# Mutations in a nanobody designed against Rof

The target was the transcriptional antiterminator Rof from Gammaproteobacteria incertae sedis: MSDDYTPIDCGLYSRFEVAIMHRCRLRLSWSDVTGTAHIDTVMPLDLETREGSEYLIAESSLGDAIRLRLDLITSFDPVDECIE

The starting binder was a 120-residue nanobody (VHH): QVKLQQSGGGLVQPGGSLRLSCAASESVPGILTAGWYRQAPGNQRELVATITRTGMTGYADSVKGRFTISRDNAKNTVYLQMNNLEPGDTAVYYCNLPGLTSRGRVKDYWGQGTQVTVSS

Structure prediction before any mutation:
């Protein structure tokens, strides 16, 4: 099984950018690298590219900084009406 | 210990310009997307502008085309240039600069607030 990063759709990437720029909280679901599923309401704070992989930097509901590989995020929904 | 100091506000006539500054006392570790907010009396605080660590910017519709956010990492400072000011821009303006701590937490830094008053 390859652990290679797969770039996400550019339209989806743009939705993360918009959420960051508008300070929109997101309800996210993702799988970690061990395959464990997670769900949390997070504040998206920025994006990062490291060694060819793209990550969302966010604040968890508990205040932790989390770094989520974009291709492992399985769903998100904006929580607040903060974008247009 | 990071502290944010705001400056640049004041009283201005409609159509005028102001430049707000938000200076951090030292580099913010793990610099993230910075923002400016404003709050008029009796209103909820609203987001005005954001700038990502790579310089991508976002603006509220009400200020788009009139306001410009920028940052100078060498000076640990974020700016808001406000042109063609209107009475509806009257508010206390707050800067926000989130960063990462060494313990894996997000730390929000907020400026003390700067009054901007636009009156004829």
């Amino acid at each position: 099984m390859s652990d290679d990063y797969t770039p996400i759709d550019c339209g989806l990437y743009s939705r993360f950018e918009v959420a960051i720029m508008h300070r929109c909280r997101l309800r996210l679901s993702w799988s970690d690298v061990t395959g464990t599923a997670h769900i949390d309401t997070v504040m998206p704070l920025d994006l990062e590219t490291r060694e060819g992989s793209e990550y969302l930097i966010a604040e968890s509901s508990l205040g932790d900084a989390i770094r989520l590989r974009l291709d492992l995020i399985t769903s998100f929904d904006p929580v607040d009406e903060c974008i247009e | 210990q990071v502290k944010l100091q705001q400056s640049g506000g004041g009283l201005v006539q409609p159509g005028g310009s102001l430049r707000l500054s938000c200076a951090a006392s030292e580099s913010v570790p793990g610099i993230l997307t910075a923002g400016w907010y404003r709050q008029a009396p009796g209103n909820q605080r609203e987001l005005v502008a954001t700038i990502t660590r790579t310089g991508m910017t976002g603006y509220a519709d009400s200020v788009k085309g009139r306001f410009t956010i920028s940052r100078d990492n060498a000076k640990n400072t974020v700016y808001l240039q406000m042109n063609n000011l209107e009475p509806g821009d009257t508010a206390v303006y707050y800067c926000n600069l989130p960063g990462l701590t060494s313990r894996g937490r997000v730390k929000d830094y907020w400026g003390q607030g700067t009054q901007v008053t636009v009156s004829s």

The site spanned helical target residues (Y13, E17, I20, M21, H22), strand residues (L45, D46, L47, I57, E59, G63, D64, A65, R67) and the loop residues R23 and L62. Numbering is sequential along each chain and follows no antibody scheme. All structures and binding changes were predicted computationally, and none was confirmed by measurement. Each design mutated the working design, the best one up to that point, and was compared with it.

## L32M, A34R, R53F and G58N

Scoring of L32M, A34R, R53F and G58N placed predicted binding far below that of the starting design. Binder L32 in CDR1 had rested against target L45, D46 and I57, and binder R53 in CDR2 against D46. Positions 34 and 58 had only grazed target R23 and M21, respectively. The variant could not be placed reliably, leaving the cause unresolved.

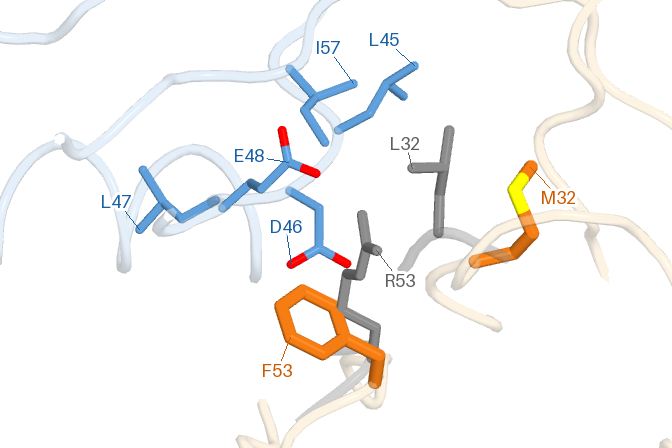
R53F and L32M laid onto the earlier pose near target L45, D46 and I57, with old side chains gray, new ones orange and target residues blue. Each close-up shows one of several predicted models, with close polar atoms joined by dashes; a bond that most other predictions lack is treated as absent in the text.

## R53K, G58N and N96D

With R53K, G58N and N96D, binding was predicted to be neither stronger nor weaker. Binder K53 retained arginine's contacts with target D46, and N58 reached target M21 and H22. In CDR3, D96 turned a hydrogen bond with target R23 into a salt bridge. The extra contacts brought no net predicted gain, and the starting design was kept.

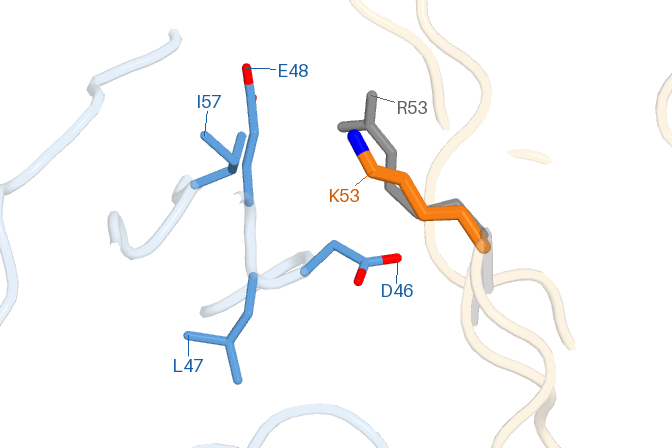
R53K beside target D46 and L47.

## R53E, M56R, N96Q and V106Y

The predicted effect of R53E, M56R, N96Q and V106Y on affinity was strongly detrimental. No dependable pose emerged. Binder V106 had nestled among target L45, E59 and A65, where tyrosine may have been too large. R53E also put an acid beside target D46, inviting repulsion.

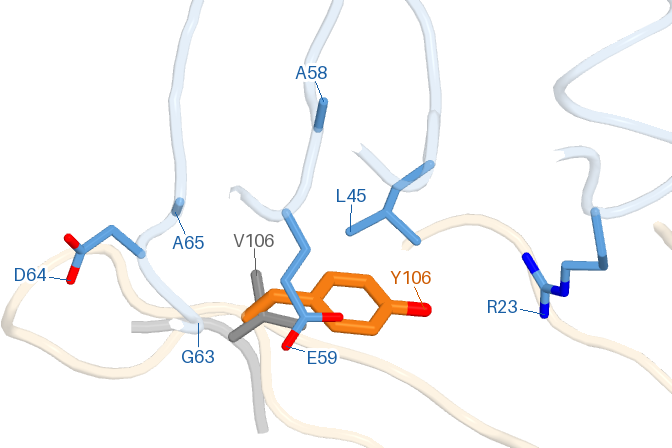
V106Y laid onto the earlier pose near target L45, E59 and A65.

## L32W, M56L, N96D and L100R

Scoring put L32W, M56L, N96D and L100R far below the working design in predicted binding. The complex was too uncertain to interpret. N96D had been tolerated in other company, so suspicion fell on the rest, including the bulky tryptophan beside target L45 and I57 and the arginine introduced near target R67.

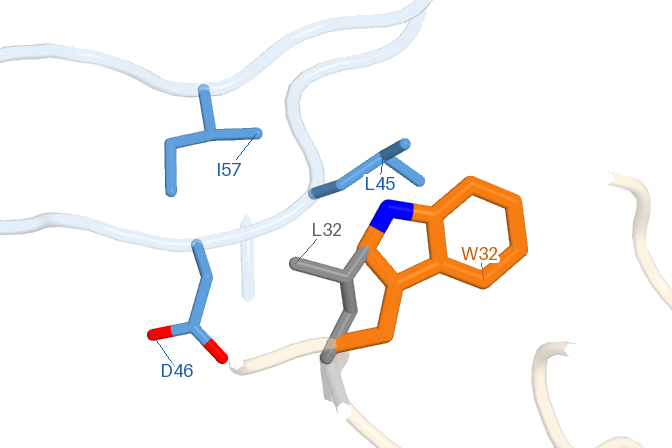
L32W laid onto the earlier pose near target L45, D46 and I57.

## T33N, T52I and L100I

The predicted effect of T33N, T52I and L100I was much stronger binding. Binder T52 had hardly reached the target helix, whereas I52 lay against its I20 and M21, plausibly burying nonpolar surface. I100 likewise closed on target A65. N33 made fewer contacts than threonine but hydrogen-bonded to target R23 and the L45 backbone.

Nearby, binder L32 exchanged its contacts with target L45 and I57 for a backbone hydrogen bond to D46. Binder I31 moved onto L45, and R53 formed a salt bridge with D46. No single mutation could be credited, and all three entered the working design.

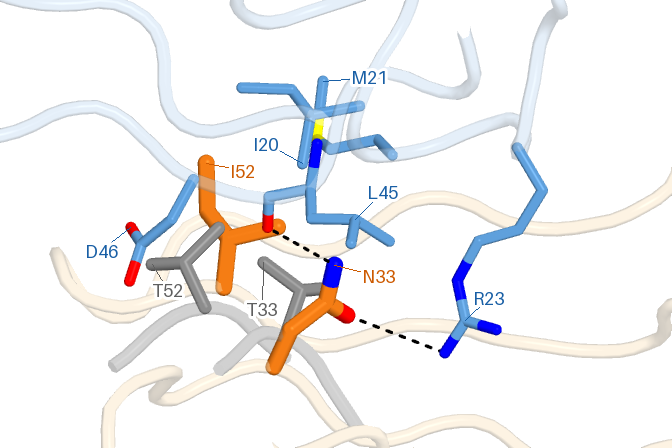
T33N and T52I with target I20, M21, R23 and L45.

## L32R, T50M and G104F

For L32R, T50M and G104F, the expected effect on affinity was severely detrimental. The binder's position became uncertain. Its T50 had hydrogen-bonded to the backbone of target M21, and methionine lacks the hydroxyl for that bond. Phenylalanine may also have disturbed the backbone pairing of binder G104 with target A65.

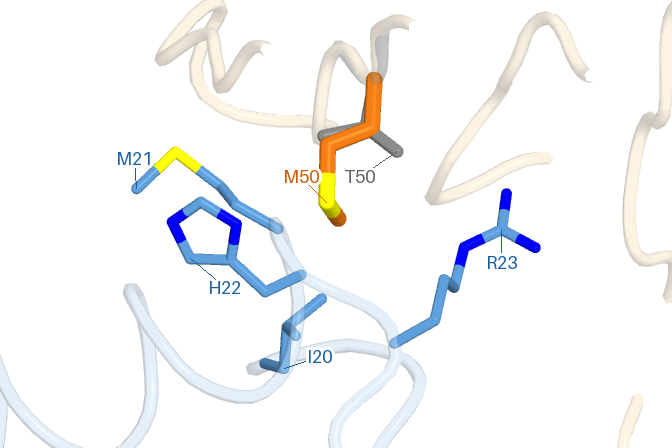
T50M laid onto the earlier pose near target M21 and H22.

## L32V, G58L and G104L

Scoring of L32V, G58L and G104L placed predicted binding far beneath that of the working design. No credible complex was obtained. Binder positions 32 and 104 had bonded through their backbones to target D46 and A65. Side chains influence backbone shape, so these replacements may have disrupted the bonds indirectly.

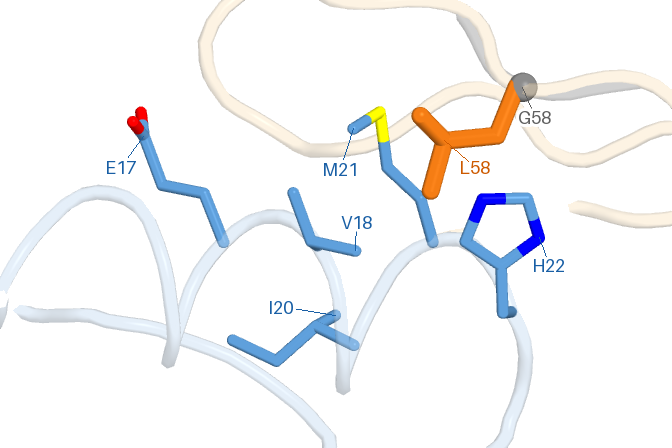
G58L laid onto the earlier pose near target M21 and H22.

## G30S, I31L, N33L and I100L

The predicted effect of G30S, I31L, N33L and I100L was weaker binding. Binder S30 remained peripheral, L31 added contact with target I57, and L100 drew back from target A65. L33 leaned on target I20, R23 and L45 but lost asparagine's hydrogen bonds, while binder L32 lost its bond to target D46. Nonpolar contact apparently did not make up for these losses.

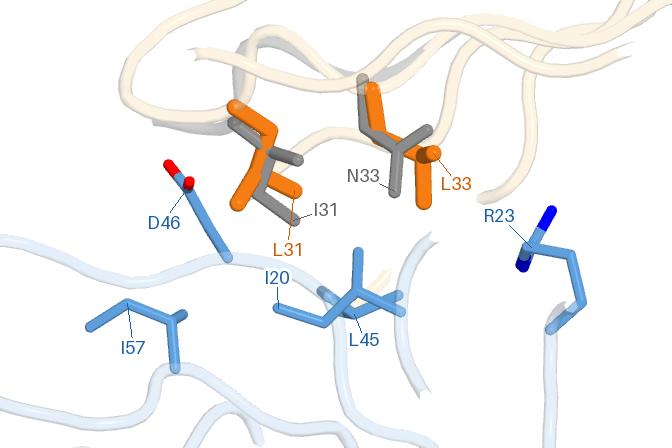
N33L and I31L with target I20, R23, L45 and I57.

## I31V, N33L, A34D and I52Y

The computed effect of I31V, N33L, A34D and I52Y on affinity was highly detrimental. The pose was unreliable. Leucine again removed the polar side chain facing target R23, and tyrosine may have crowded the place that binder I52 had occupied against target I20 and M21.

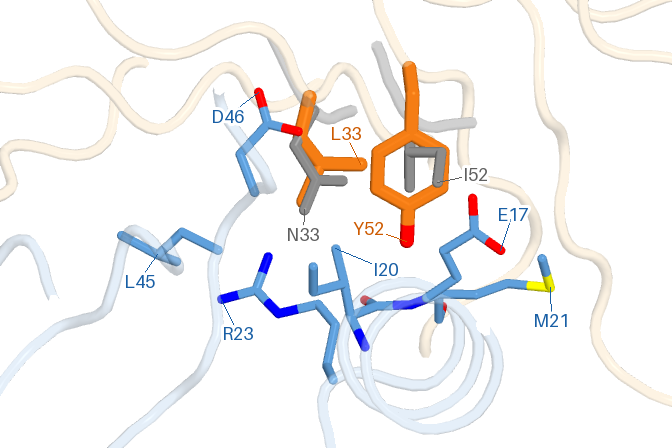
I52Y and N33L near target I20, M21 and R23.

## I31V, I52L and G104D

Scoring left I31V, I52L and G104D far below the working design in predicted binding. No trustworthy placement was found. The two conservative mutations reshaped side chains touching target L45 and the I20–M21 patch, while G104D added negative charge near target D64. Any of them could have been responsible.

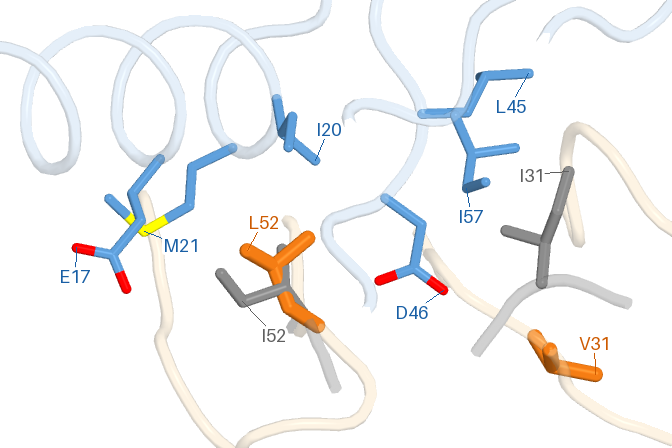
I52L and I31V laid onto the earlier pose near target I20, M21 and L45.

## T50I, P98M and R105T

The expected effect of T50I, P98M and R105T was much weaker binding. Although the modelled complex was uncertain, the mutations removed the binder's hydroxyl near target M21, its rigid proline against target L45, and the arginine that had paired with target D64 and the L62 backbone.

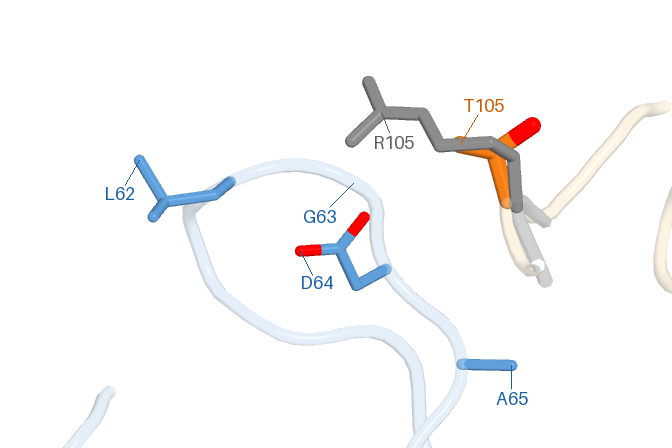
R105T near target L62, G63 and D64.

## R53N, P98F, R105S and V106H

The predicted effect of R53N, P98F, R105S and V106H on affinity was strongly detrimental. No convincing pose remained. Neutral residues at binder positions 53 and 105 could not form the salt bridges to target D46 and D64, and two larger rings may have crowded target L45.

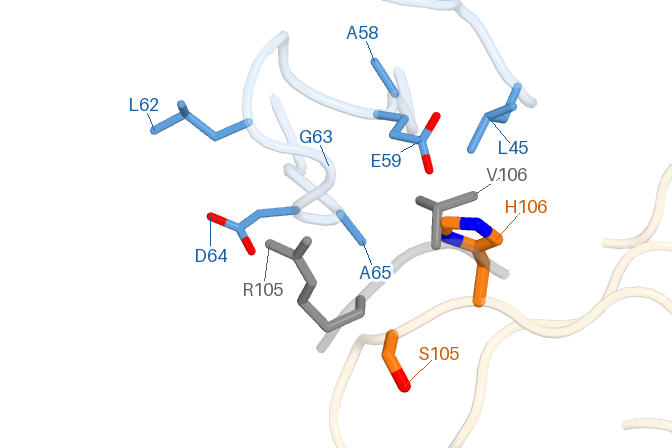
V106H and R105S near target L45, E59 and D64.

## A34W, R53S, G58Y and G104N

Scoring of A34W, R53S, G58Y and G104N placed predicted binding above that of the working design. Binder S53 gave up the salt bridge but hydrogen-bonded to target D46 and the L47 backbone, so a positive charge was evidently not essential there. Y58 covered target M21 and H22, which glycine had scarcely reached.

Binder N104 kept the backbone pairing with target A65 and added a side-chain bond to that backbone. Its amide offers a hydrogen-bond donor that the phenylalanine, leucine and aspartate side chains lacked. W34 only brushed target R23, so contacts did not explain its role. All four mutations were carried forward, their separate contributions unknown.

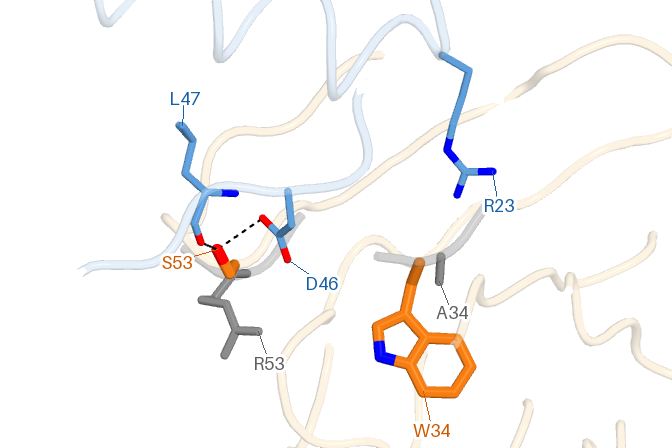
R53S and A34W with target R23, D46 and L47.

## G35E, N104I and R105Q

The modelled effect of G35E, N104I and R105Q was far weaker binding. The variant had no dependable placement. Isoleucine could not supply the side-chain bond to target A65, nor glutamine the charge that had complemented target D64. Binder G35, near target R23, may also have left little room for glutamate.

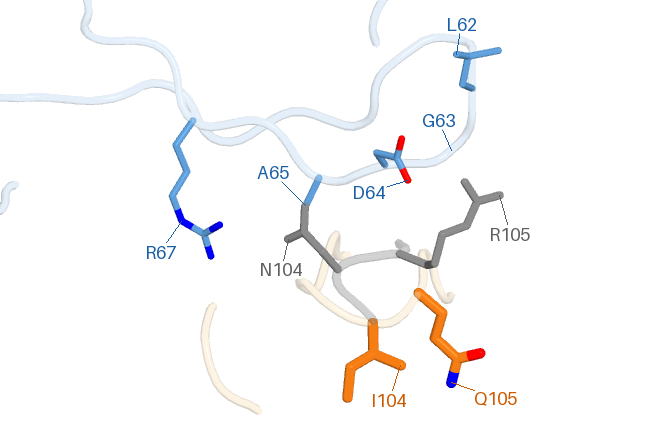
R105Q and N104I laid onto the earlier pose near target D64 and A65.

## I31L, G35E, Y58G and V106K

For I31L, G35E, Y58G and V106K, the expected effect on affinity was severely detrimental. The predicted arrangement was doubtful. Y58G removed the ring covering target M21 and H22. Lysine at binder position 106 might have paired with target E59, but it replaced a compact nonpolar contact with L45 and A65.

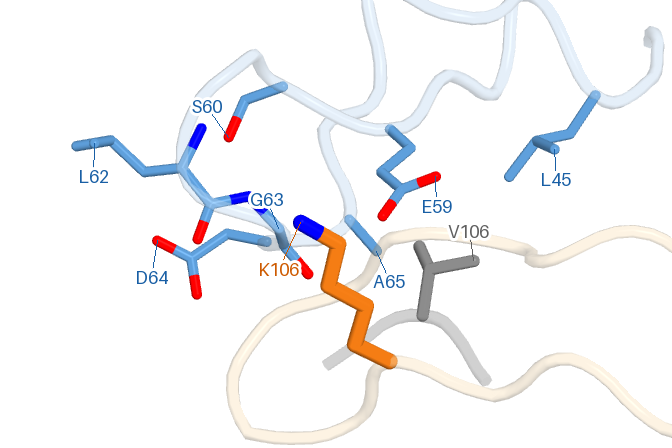
V106K laid onto the earlier pose near target L45, E59 and A65.

## I31L, G35S, I52E and S53Y

Scoring ranked I31L, G35S, I52E and S53Y far below the working design in predicted binding. The pose could not be established. Binder I52 had touched target E17 as well as I20 and M21, so glutamate probably met both like charge and nonpolar surface. Tyrosine was unlikely to reproduce serine's short-range bonds to target D46 and L47.

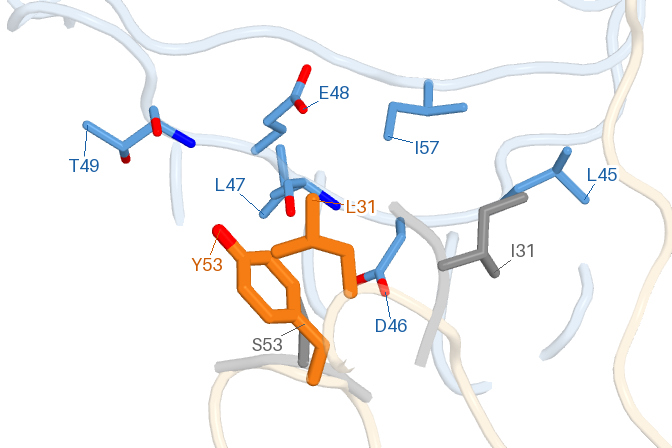
S53Y and I31L laid onto the earlier pose near target D46, L47 and I57.

## I31N, I52R, M56V and N96F

The predicted effect of I31N, I52R, M56V and N96F was much weaker binding. No reliable complex resulted. Polar residues replaced the binder isoleucines facing target L45 and I57 and the I20–M21 patch, while phenylalanine removed a hydrogen-bond partner of target R23. The chemistry appeared mismatched in both directions.

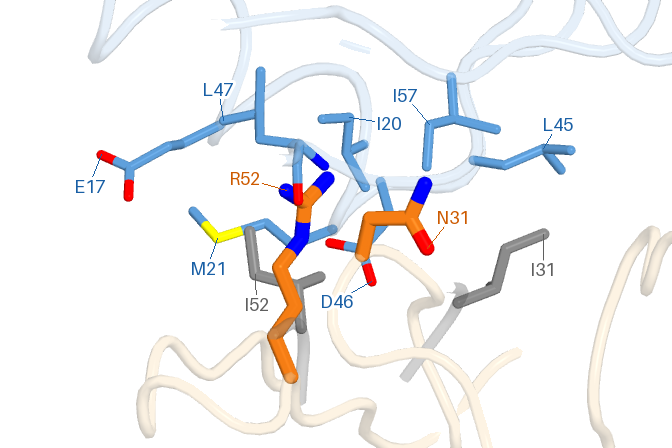
I52R and I31N laid onto the earlier pose near target I20, M21, L45 and I57.

## G30A, I31A and I52V

The computed effect of G30A, I31A and I52V on affinity was highly detrimental. Even these modest changes left the pose uncertain. Shortening both binder isoleucines may have opened gaps against target L45, I57 and M21, although the loss of glycine's flexibility in CDR1 could also have mattered.

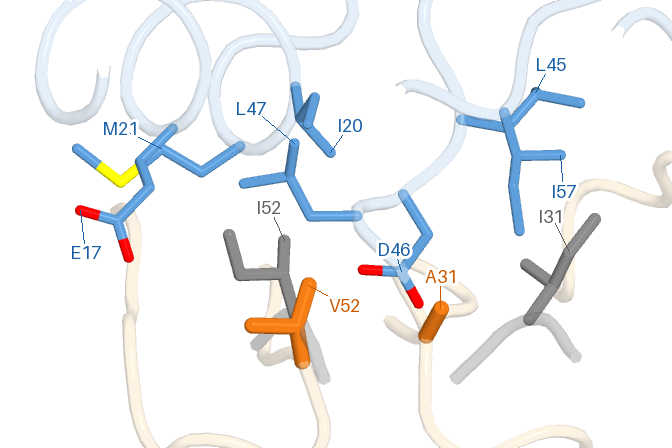
I52V and I31A laid onto the earlier pose near target M21, L45 and I57.

## The final design

The best design combined T33N, T52I and L100I with A34W, R53S, G58Y and G104N. It was predicted to bind far better than the starting nanobody, with a confidently modelled interface.

Its sequence was: QVKLQQSGGGLVQPGGSLRLSCAASESVPGILNWGWYRQAPGNQRELVATIISTGMTYYADSVKGRFTISRDNAKNTVYLQMNNLEPGDTAVYYCNLPGITSRNRVKDYWGQGTQVTVSS

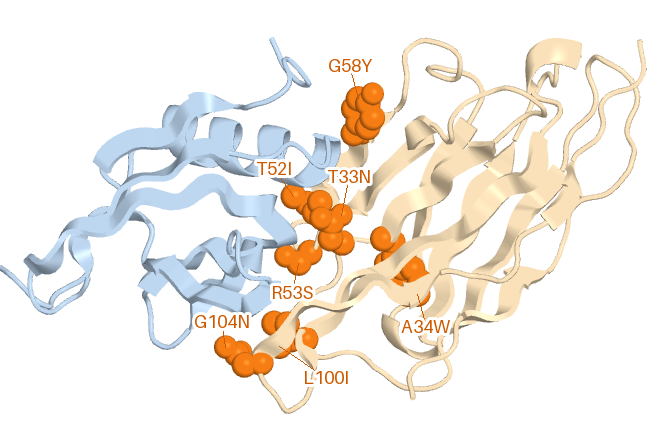
The whole final complex, with the target pale blue, the binder pale orange and side chains that differ from the start as orange spheres.

## What Rof wants from a binder

The predictions favored nonpolar cover for two target surfaces. Binder I52, M56 and Y58 lay over the helix around M21, while I31, P98, I100 and V106 covered L45, I57 and A65. Shape seemed to matter, since every design that replaced I31 or I52 fared worse, even with leucine or valine.

Around these surfaces, the predictions favored polar partners: binder N33, Y37 and N96 for target R23, T50 for the M21 backbone, S53 for D46 and L47, N104 for the A65 backbone, and a positive R105 for D64.

They argued against replacing binder L32 or G35, removing hydrogen-bonding groups at positions 33, 50 or 105, placing acids beside target E17, D46 or D64, and putting large or charged residues at binder position 106. Because mutations always came in groups, these preferences remain inferences about individual positions.